# Designing a minibinder for a HEAT repeat protein

The target is a HEAT repeat domain-containing protein from Eubacteriales, or possibly one domain of it. Its binding site is a stretch of helical surface that mixes acidic, polar and hydrophobic side chains.

Target sequence: MLFSKKTPEEKMEKLVHRKAWGELSEYMFKDKEHKIALAQALGTSETEEAIDLLMELVESKDQDILEAACESLKKVGDDHNTTELLRILQTIPEENEPLRKKISETIQVLHKRG

Starting 76-residue minibinder: MSEKEEKLKKLEEIRSLLARPHRKIKIGIMLLKLAARRSGSPKSEELQKMADELMEKVSEIFKVAFEIVKELEKLV

Structure prediction before any mutation:
């Protein structure tokens, strides 16, 4: 056998290709490293299911997870996603400028795509 | 803020309030389907089909909700 066990990132990317949304959704209950990898893998799919999972990851409001999810949303999201991103932005304290800027940047990118 | 702008802002808030539960319900159904597949039961395929049908029904319900919001936006 030429390959041993896949890395979590490689496994998630194959699951996205296969549209295995249940298995991908299970990562939402795992640790931060898995959620960041999930966010990155979801950025390879322009599907409603991938975008749904990305929006769940943004809602975690963890800085690293949210940033990875926003980067993927810039790739695969569209203008329909901006309404809920605005709601999430309103829930982030004004003093957390880096997160607020990341979401605002993402909203602007998605508006231009629409 | 004008009356038109205030009404549109409220409709956007309603849209968001609908979108969030819709997303969470869809994810729950995806997990139900996975649980059915992993059950090892003779009913596995039947339960997976039920989850697919549930997903379709949920989509139909929320499509109507979003259509109502869209029509209300046109009236503003």
């Amino acid at each position: 056998m030429l390959f041993s066990k896949k890395t979590p990132e490689e496994k998630m990317e194959k699951l996205v290709h296969r549209k295995a949304w249940g298995e991908l959704s299970e990562y939402m209950f795992k640790d931060k490293e898995h959620k960041i990898a999930l966010a990155q893998a979801l950025g390879t799919s322009e599907t409603e299911e991938a975008i749904d999972l990305l929006m769940e990851l943004v809602e975690s409001k963890d800085q690293d997870i949210l940033e990875a999810a926003c980067e993927s949303l810039k790739k695969v999201g569209d203008d329909h996603n901006t309404t809920e991103l605005l709601r999430i932005l309103q829930t982030i304290p004004e003093e957390n400028e880096p997160l607020r800027k990341k979401i605002s940047e993402t909203i602007q990118v998605l508006h231009k795509r629409g | 803020m004008s009356e038109k702008e205030e009404k549109l802002k409220k409709l956007e808030e309603i849209r968001s309030l609908l979108a969030r539960p819709h997303r969470k319900i869809k994810i729950g159904i995806m997990l139900l389907k996975l649980a059915a597949r992993r059950s090892g039961s003779p009913k596995s395929e039947e339960l997976q089909k039920m989850a697919d049908e549930l997903m379709e029904k949920v989509s139909e319900i929320f499509k109507v909700a979003f259509e109502i919001v869209k029509e209300l936006e046109k009236l503003v």

The binder lays its first helix across this site, from target W21 and E23 on one side to target T83 on the other. All structures and binding effects here are computed rather than measured, so they may be mistaken. Each round makes substitutions in the baseline, the best design so far.

1. Would S16Y/R23Y/R37A help or hurt the interaction? Binder S16 grazes the target, and binder R37 pairs with target E23. Binder R23 lies against target D52, M55 and E56 and forms salt bridges with E56, E59 and E84. The change is predicted to hurt badly. No reliable pose emerges, so although lost salt bridges are a plausible cause, no single substitution can take the blame.

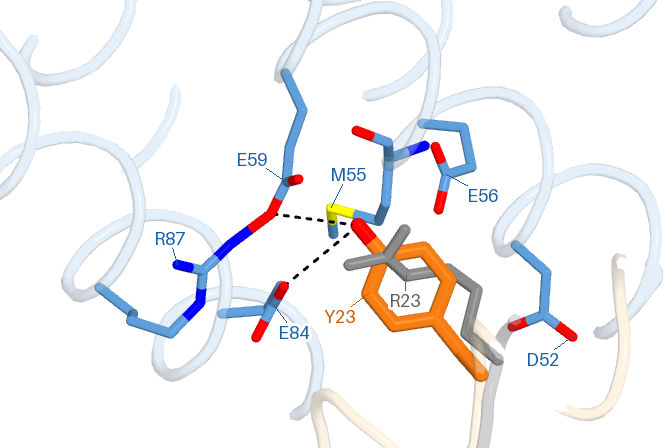
R23Y near target D52, E56, E59 and E84, with the old side chain in gray, the new one in orange and target residues in blue. The close-ups each come from a single predicted structure, whose polar contacts are dashed; the discussion ignores those that don't recur across predictions.

2. Does A19Y/K24Y/R38Q reduce the binder's hold? Binder A19 brushes target E84, while binder K24 forms salt bridges with target E56 and E59, and binder R38 with target E26. Yes, the predicted hold is reduced. Y19 rests against target E84 and Y24 hydrogen-bonds to target E56, but Q38 finds no steady partner. The new contacts probably fail to repay the lost charge pairs.

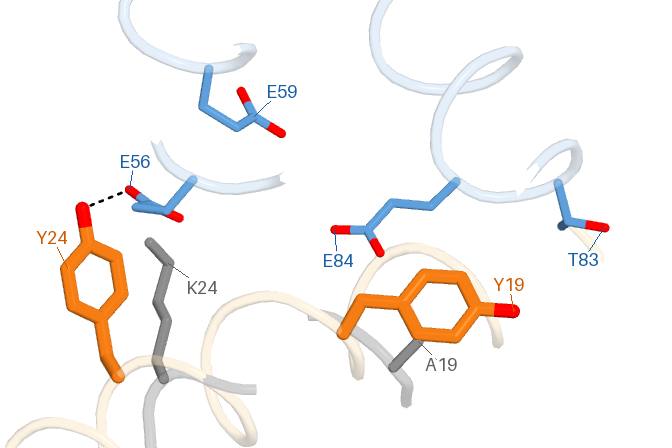
K24Y and A19Y with target E56, E59, T83 and E84.

3. How does M30W/S59K/I61T compare with the baseline? Binder M30 sits against target W21 and E49, while S59 and I61, on the binder's second helix, have no lasting target contact. The variant is predicted to outperform the baseline and replaces it. W30 keeps both partners and adds target L53, while K59 and T61 stay off the interface. The broad ring may bury more hydrophobic surface, though this round cannot separate the three substitutions.

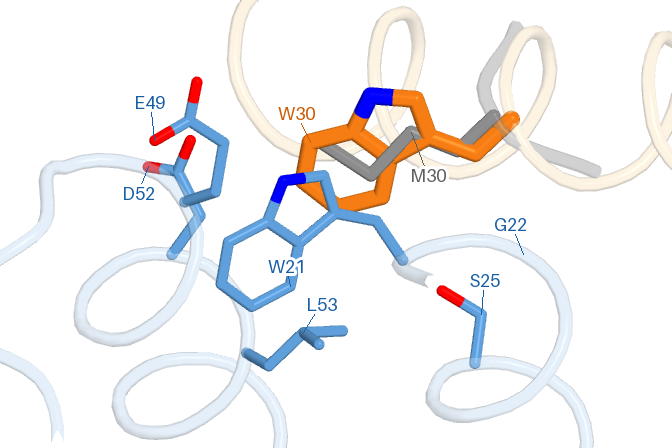
M30W with target W21, E49 and L53.

4. Does R23F disrupt association with the target? The binder's arginine both lies along the target surface and pairs with target E56, E59 and E84. Yes, modelled association is severely disrupted. F23 still touches target D52, M55 and E84 but cannot form salt bridges, and binder K24 loses its bridge to target E59. This acidic patch seems to need more than bulk.

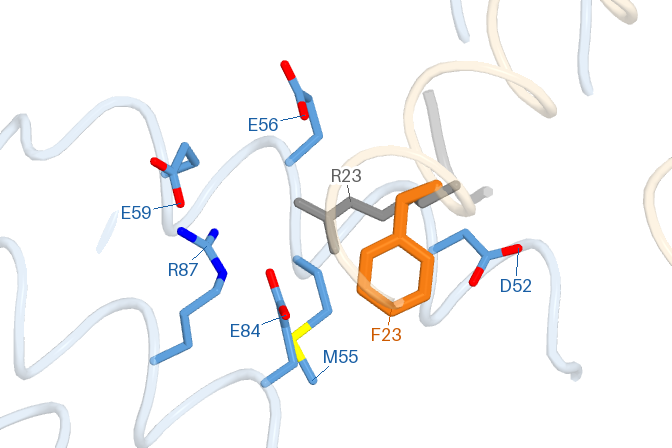
R23F with target D52, M55, E56, E59 and E84.

5. Would L31I help or hurt, given that binder L31 nestles against target S25, E26 and F29? Neither, really: predicted binding is about the same, and the baseline keeps leucine. I31 retains target S25 and F29 but not E26, so a hydrophobic side chain of equal size appears to be enough.

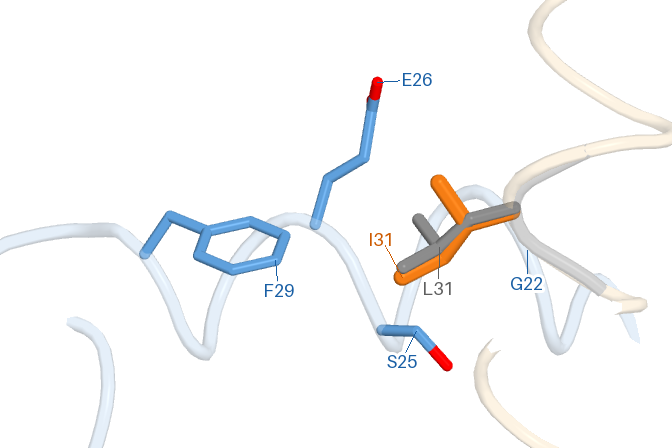
L31I with target S25, E26 and F29.

6. Does I27L loosen the binder's hold? Binder I27 sits against target L53 and E56. Yes, the hold is predicted to be far weaker. With no dependable pose, there are no contacts to explain why. Leucine differs only in its branching, which suggests that this position is sensitive to shape.

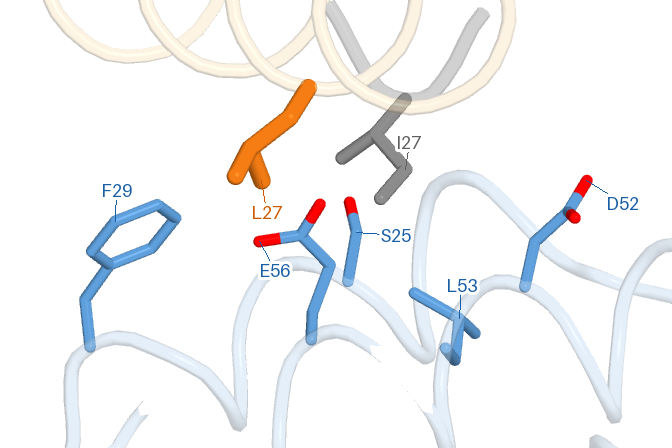
I27L with target F29, L53 and E56.

7. How does R23M measure up to the baseline? It replaces the binder arginine that bridges to target E56, E59 and E84. It is expected to underperform by a wide margin. M23 stays against target D52 and M55, but the salt bridges are gone. Methionine is long and flexible like arginine, so the missing charged group is the likely cause.

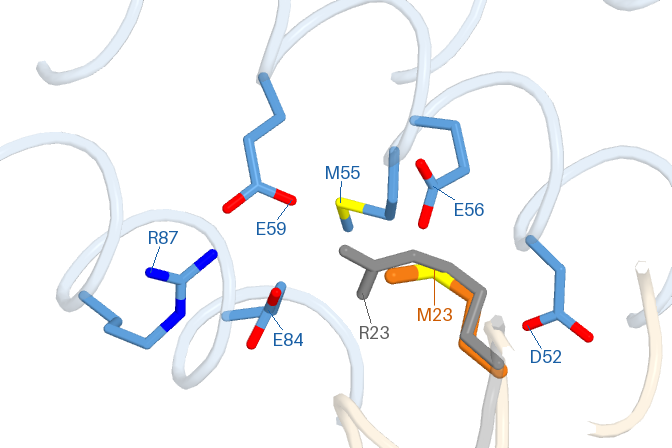
R23M with target D52, M55, E56, E59 and E84.

8. Does R37H disrupt association? Binder R37 forms a salt bridge with target E23. No, predicted association is essentially unaffected, and the baseline stays. H37 has no steady target contact, which suggests that this bridge at the edge of the site contributes little.

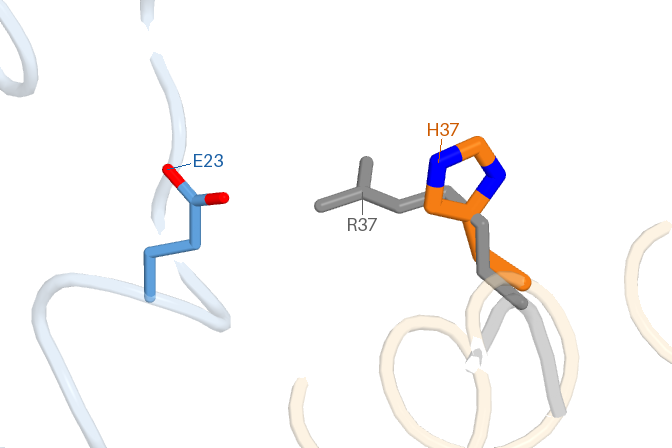
R37H with target E23.

9. Would E73K help or hurt? E73 lies on the binder's second helix, without a lasting target contact. It is predicted to help, and K73 joins the baseline. The lysine has no steady partner either, so contacts do not explain the gain. One possibility is that a more positive binder is better attracted to the acidic site from a distance.

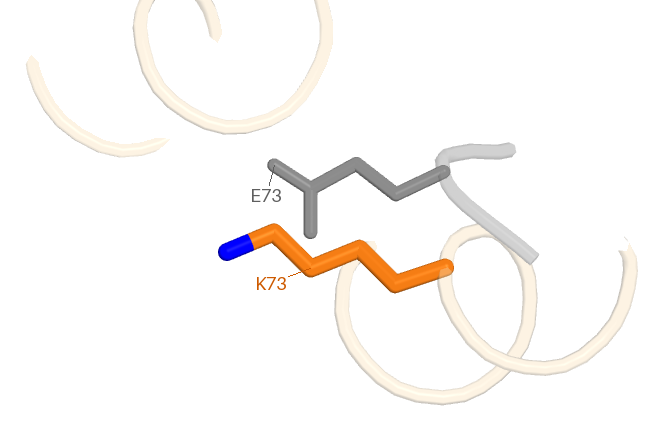
E73K, with no target residue close enough to draw.

10. Does W30K reduce the hold on the target? Binder W30 lies against target W21, E49 and L53. Yes, the computed hold is reduced. K30 still reaches target W21 and E49 but misses L53, as methionine did. This supports the idea that the ring's wider coverage is useful, even where a positive charge might have suited the nearby glutamate.

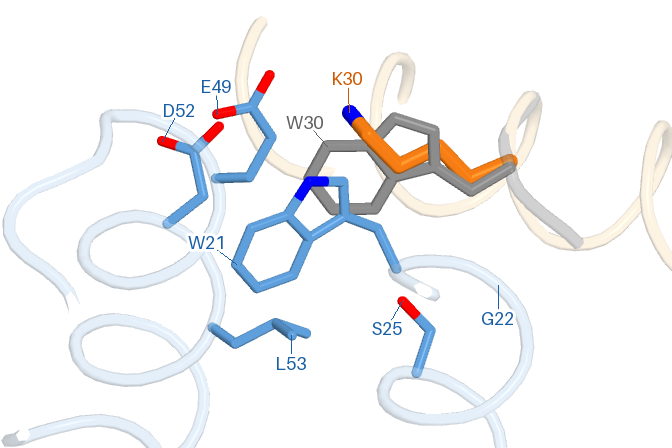
W30K with target W21, E49 and L53.

11. How does R23K/W30K/L31S fare against the baseline? Binder R23 pairs with the target's glutamate cluster, while binder W30 and L31 cover a surface that includes target W21, L53 and F29. The variant is predicted to fall far short, and it yields no trustworthy pose. Losing two hydrophobic side chains may be responsible, so the round cannot tell us whether lysine alone could replace R23.

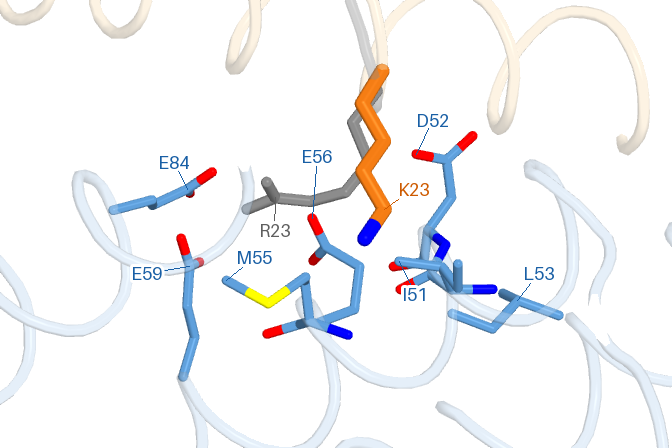
R23K, with the variant laid onto the earlier design's pose, near target D52, E56, E59 and E84.

12. Does R38Y disrupt association? Binder R38 forms a salt bridge with target E26. Yes, association is predicted to suffer. Y38 finds no steady partner, and binder E12 loses its hydrogen bond to target T83. Binder K43 picks up a bridge to target E26, apparently without making up the difference. R38 seems to matter more than its neighbour R37.

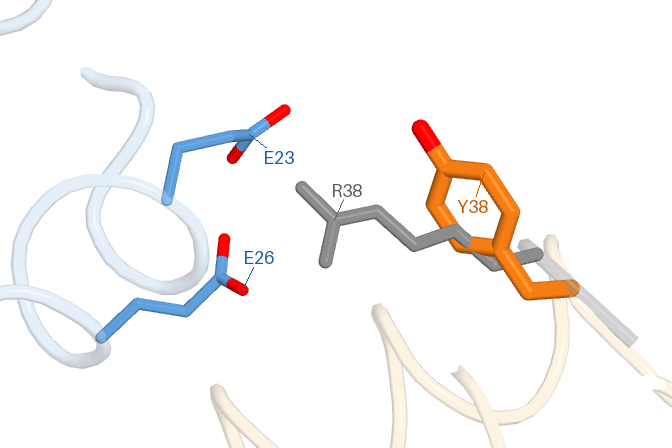
R38Y with target E23 and E26.

13. Would I27F help or hurt where binder I27 meets target L53 and E56? It is predicted to hurt a great deal. F27 touches target S25, M28, F29 and L53 but leaves E56, and binder L31 loses contact with target E26. The ring may crowd a spot that isoleucine fits well: touching more residues need not mean fitting better.

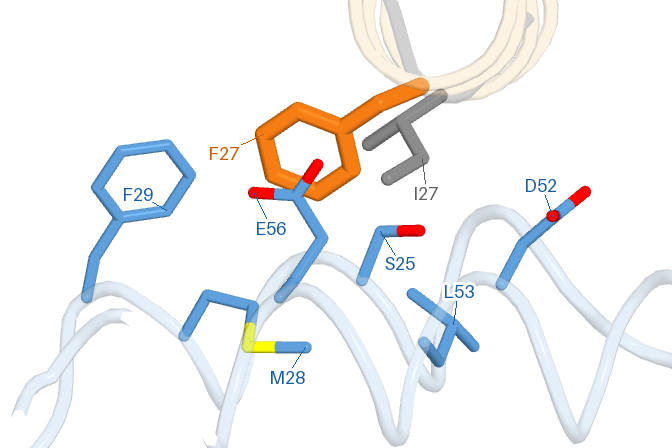
I27F with target S25, M28, F29, L53 and E56.

14. Does L31K weaken the binder's grip? Binder L31 rests on target S25, E26 and F29. Yes, the modelled grip is much weaker. K31 keeps only target F29, and binder E12 comes away from target T83. A charged group is probably a poor match for this spot, however acidic the wider site is.

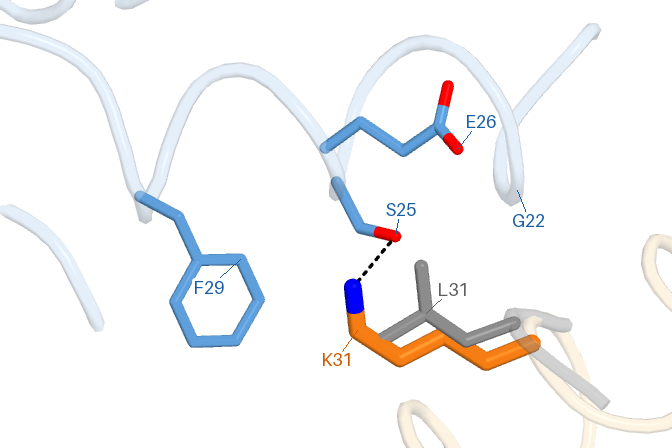
L31K with target S25, E26 and F29.

15. How does L31V compare with the baseline, whose leucine contacts target S25, E26 and F29? It is expected to underperform. V31 only skims target G22 and S25, and the hydrogen bond from binder E12 to target T83 is lost. Since isoleucine is tolerated, valine is probably just too short.

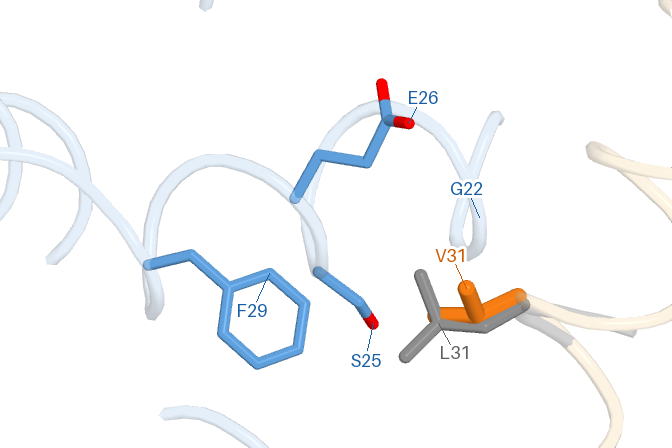
L31V with target G22, S25, E26 and F29.

16. Does A19Q disrupt association? In the current baseline, A19 on the binder's first helix has no steady target contact. No, association is predicted to improve, and Q19 is carried forward. It lightly touches target H80 and N81. Meanwhile, binder R15 gains a hydrogen bond to the backbone of target H80, and binder R20 settles against target E84. The benefit may come largely through these neighbours.

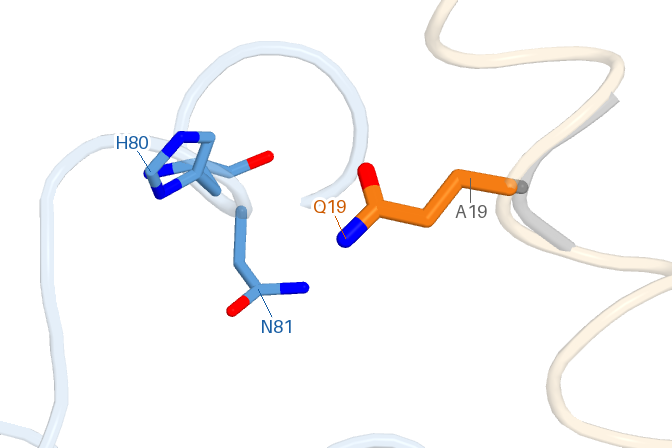
A19Q with target H80 and N81.

17. Would Q19Y/R23D/L31Y help or hurt? Binder Q19 grazes target H80 and N81, binder R23 bridges to the target's glutamates, and binder L31 lies on target S25, E26 and F29. The combination is predicted to hurt severely and gives no reliable pose. An aspartate facing the acidic cluster would probably be repelled, though either tyrosine could also contribute.

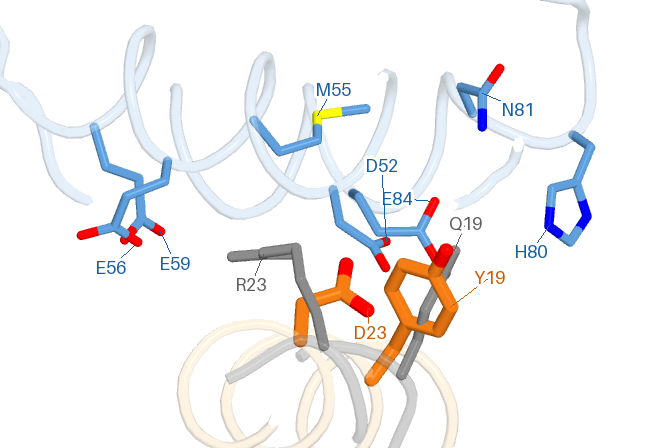
R23D and Q19Y with target E56, E59, H80, N81 and E84.

The best design overall comes from round 16 and carries A19Q/M30W/S59K/I61T/E73K. It is predicted to be a far better binder than the starting design, and its interface is modelled with confidence.

Final sequence: MSEKEEKLKKLEEIRSLLQRPHRKIKIGIWLLKLAARRSGSPKSEELQKMADELMEKVKETFKVAFEIVKELKKLV

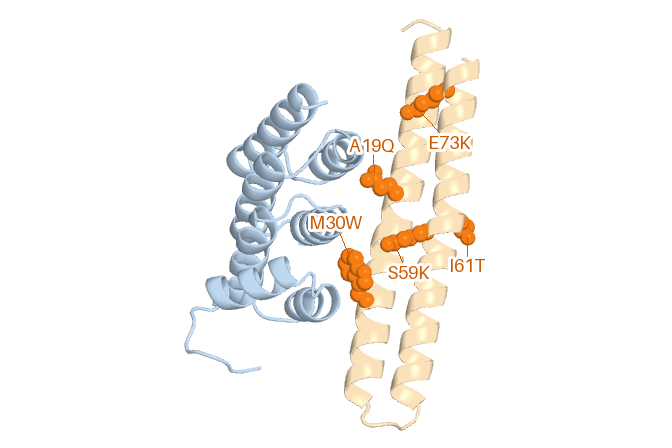
The whole final complex, with the target in pale blue, the binder in pale orange and side chains that differ from the start as orange spheres.

For this target, the predictions favor a helix that combines positive charges with well-fitted hydrophobic side chains. Binder R23 stands out, pairing with target E56, E59 and E84, and binder R38 is worth keeping opposite target E26. Binder R20, K24 and K26 also form salt bridges, and binder L34 adds packing, though none is tested alone. In the middle of the interface, the binder does best with isoleucine at 27, tryptophan at 30, and leucine or isoleucine at 31. Further out, glutamine at 19 and lysine at 73 each improve predicted binding, while position 37 tolerates histidine.

The predictions argue against removing the binder's positive charge at 23 or 38, putting lysine at 30 or 31, shortening the side chain at 31, or changing the branching or bulk at 27.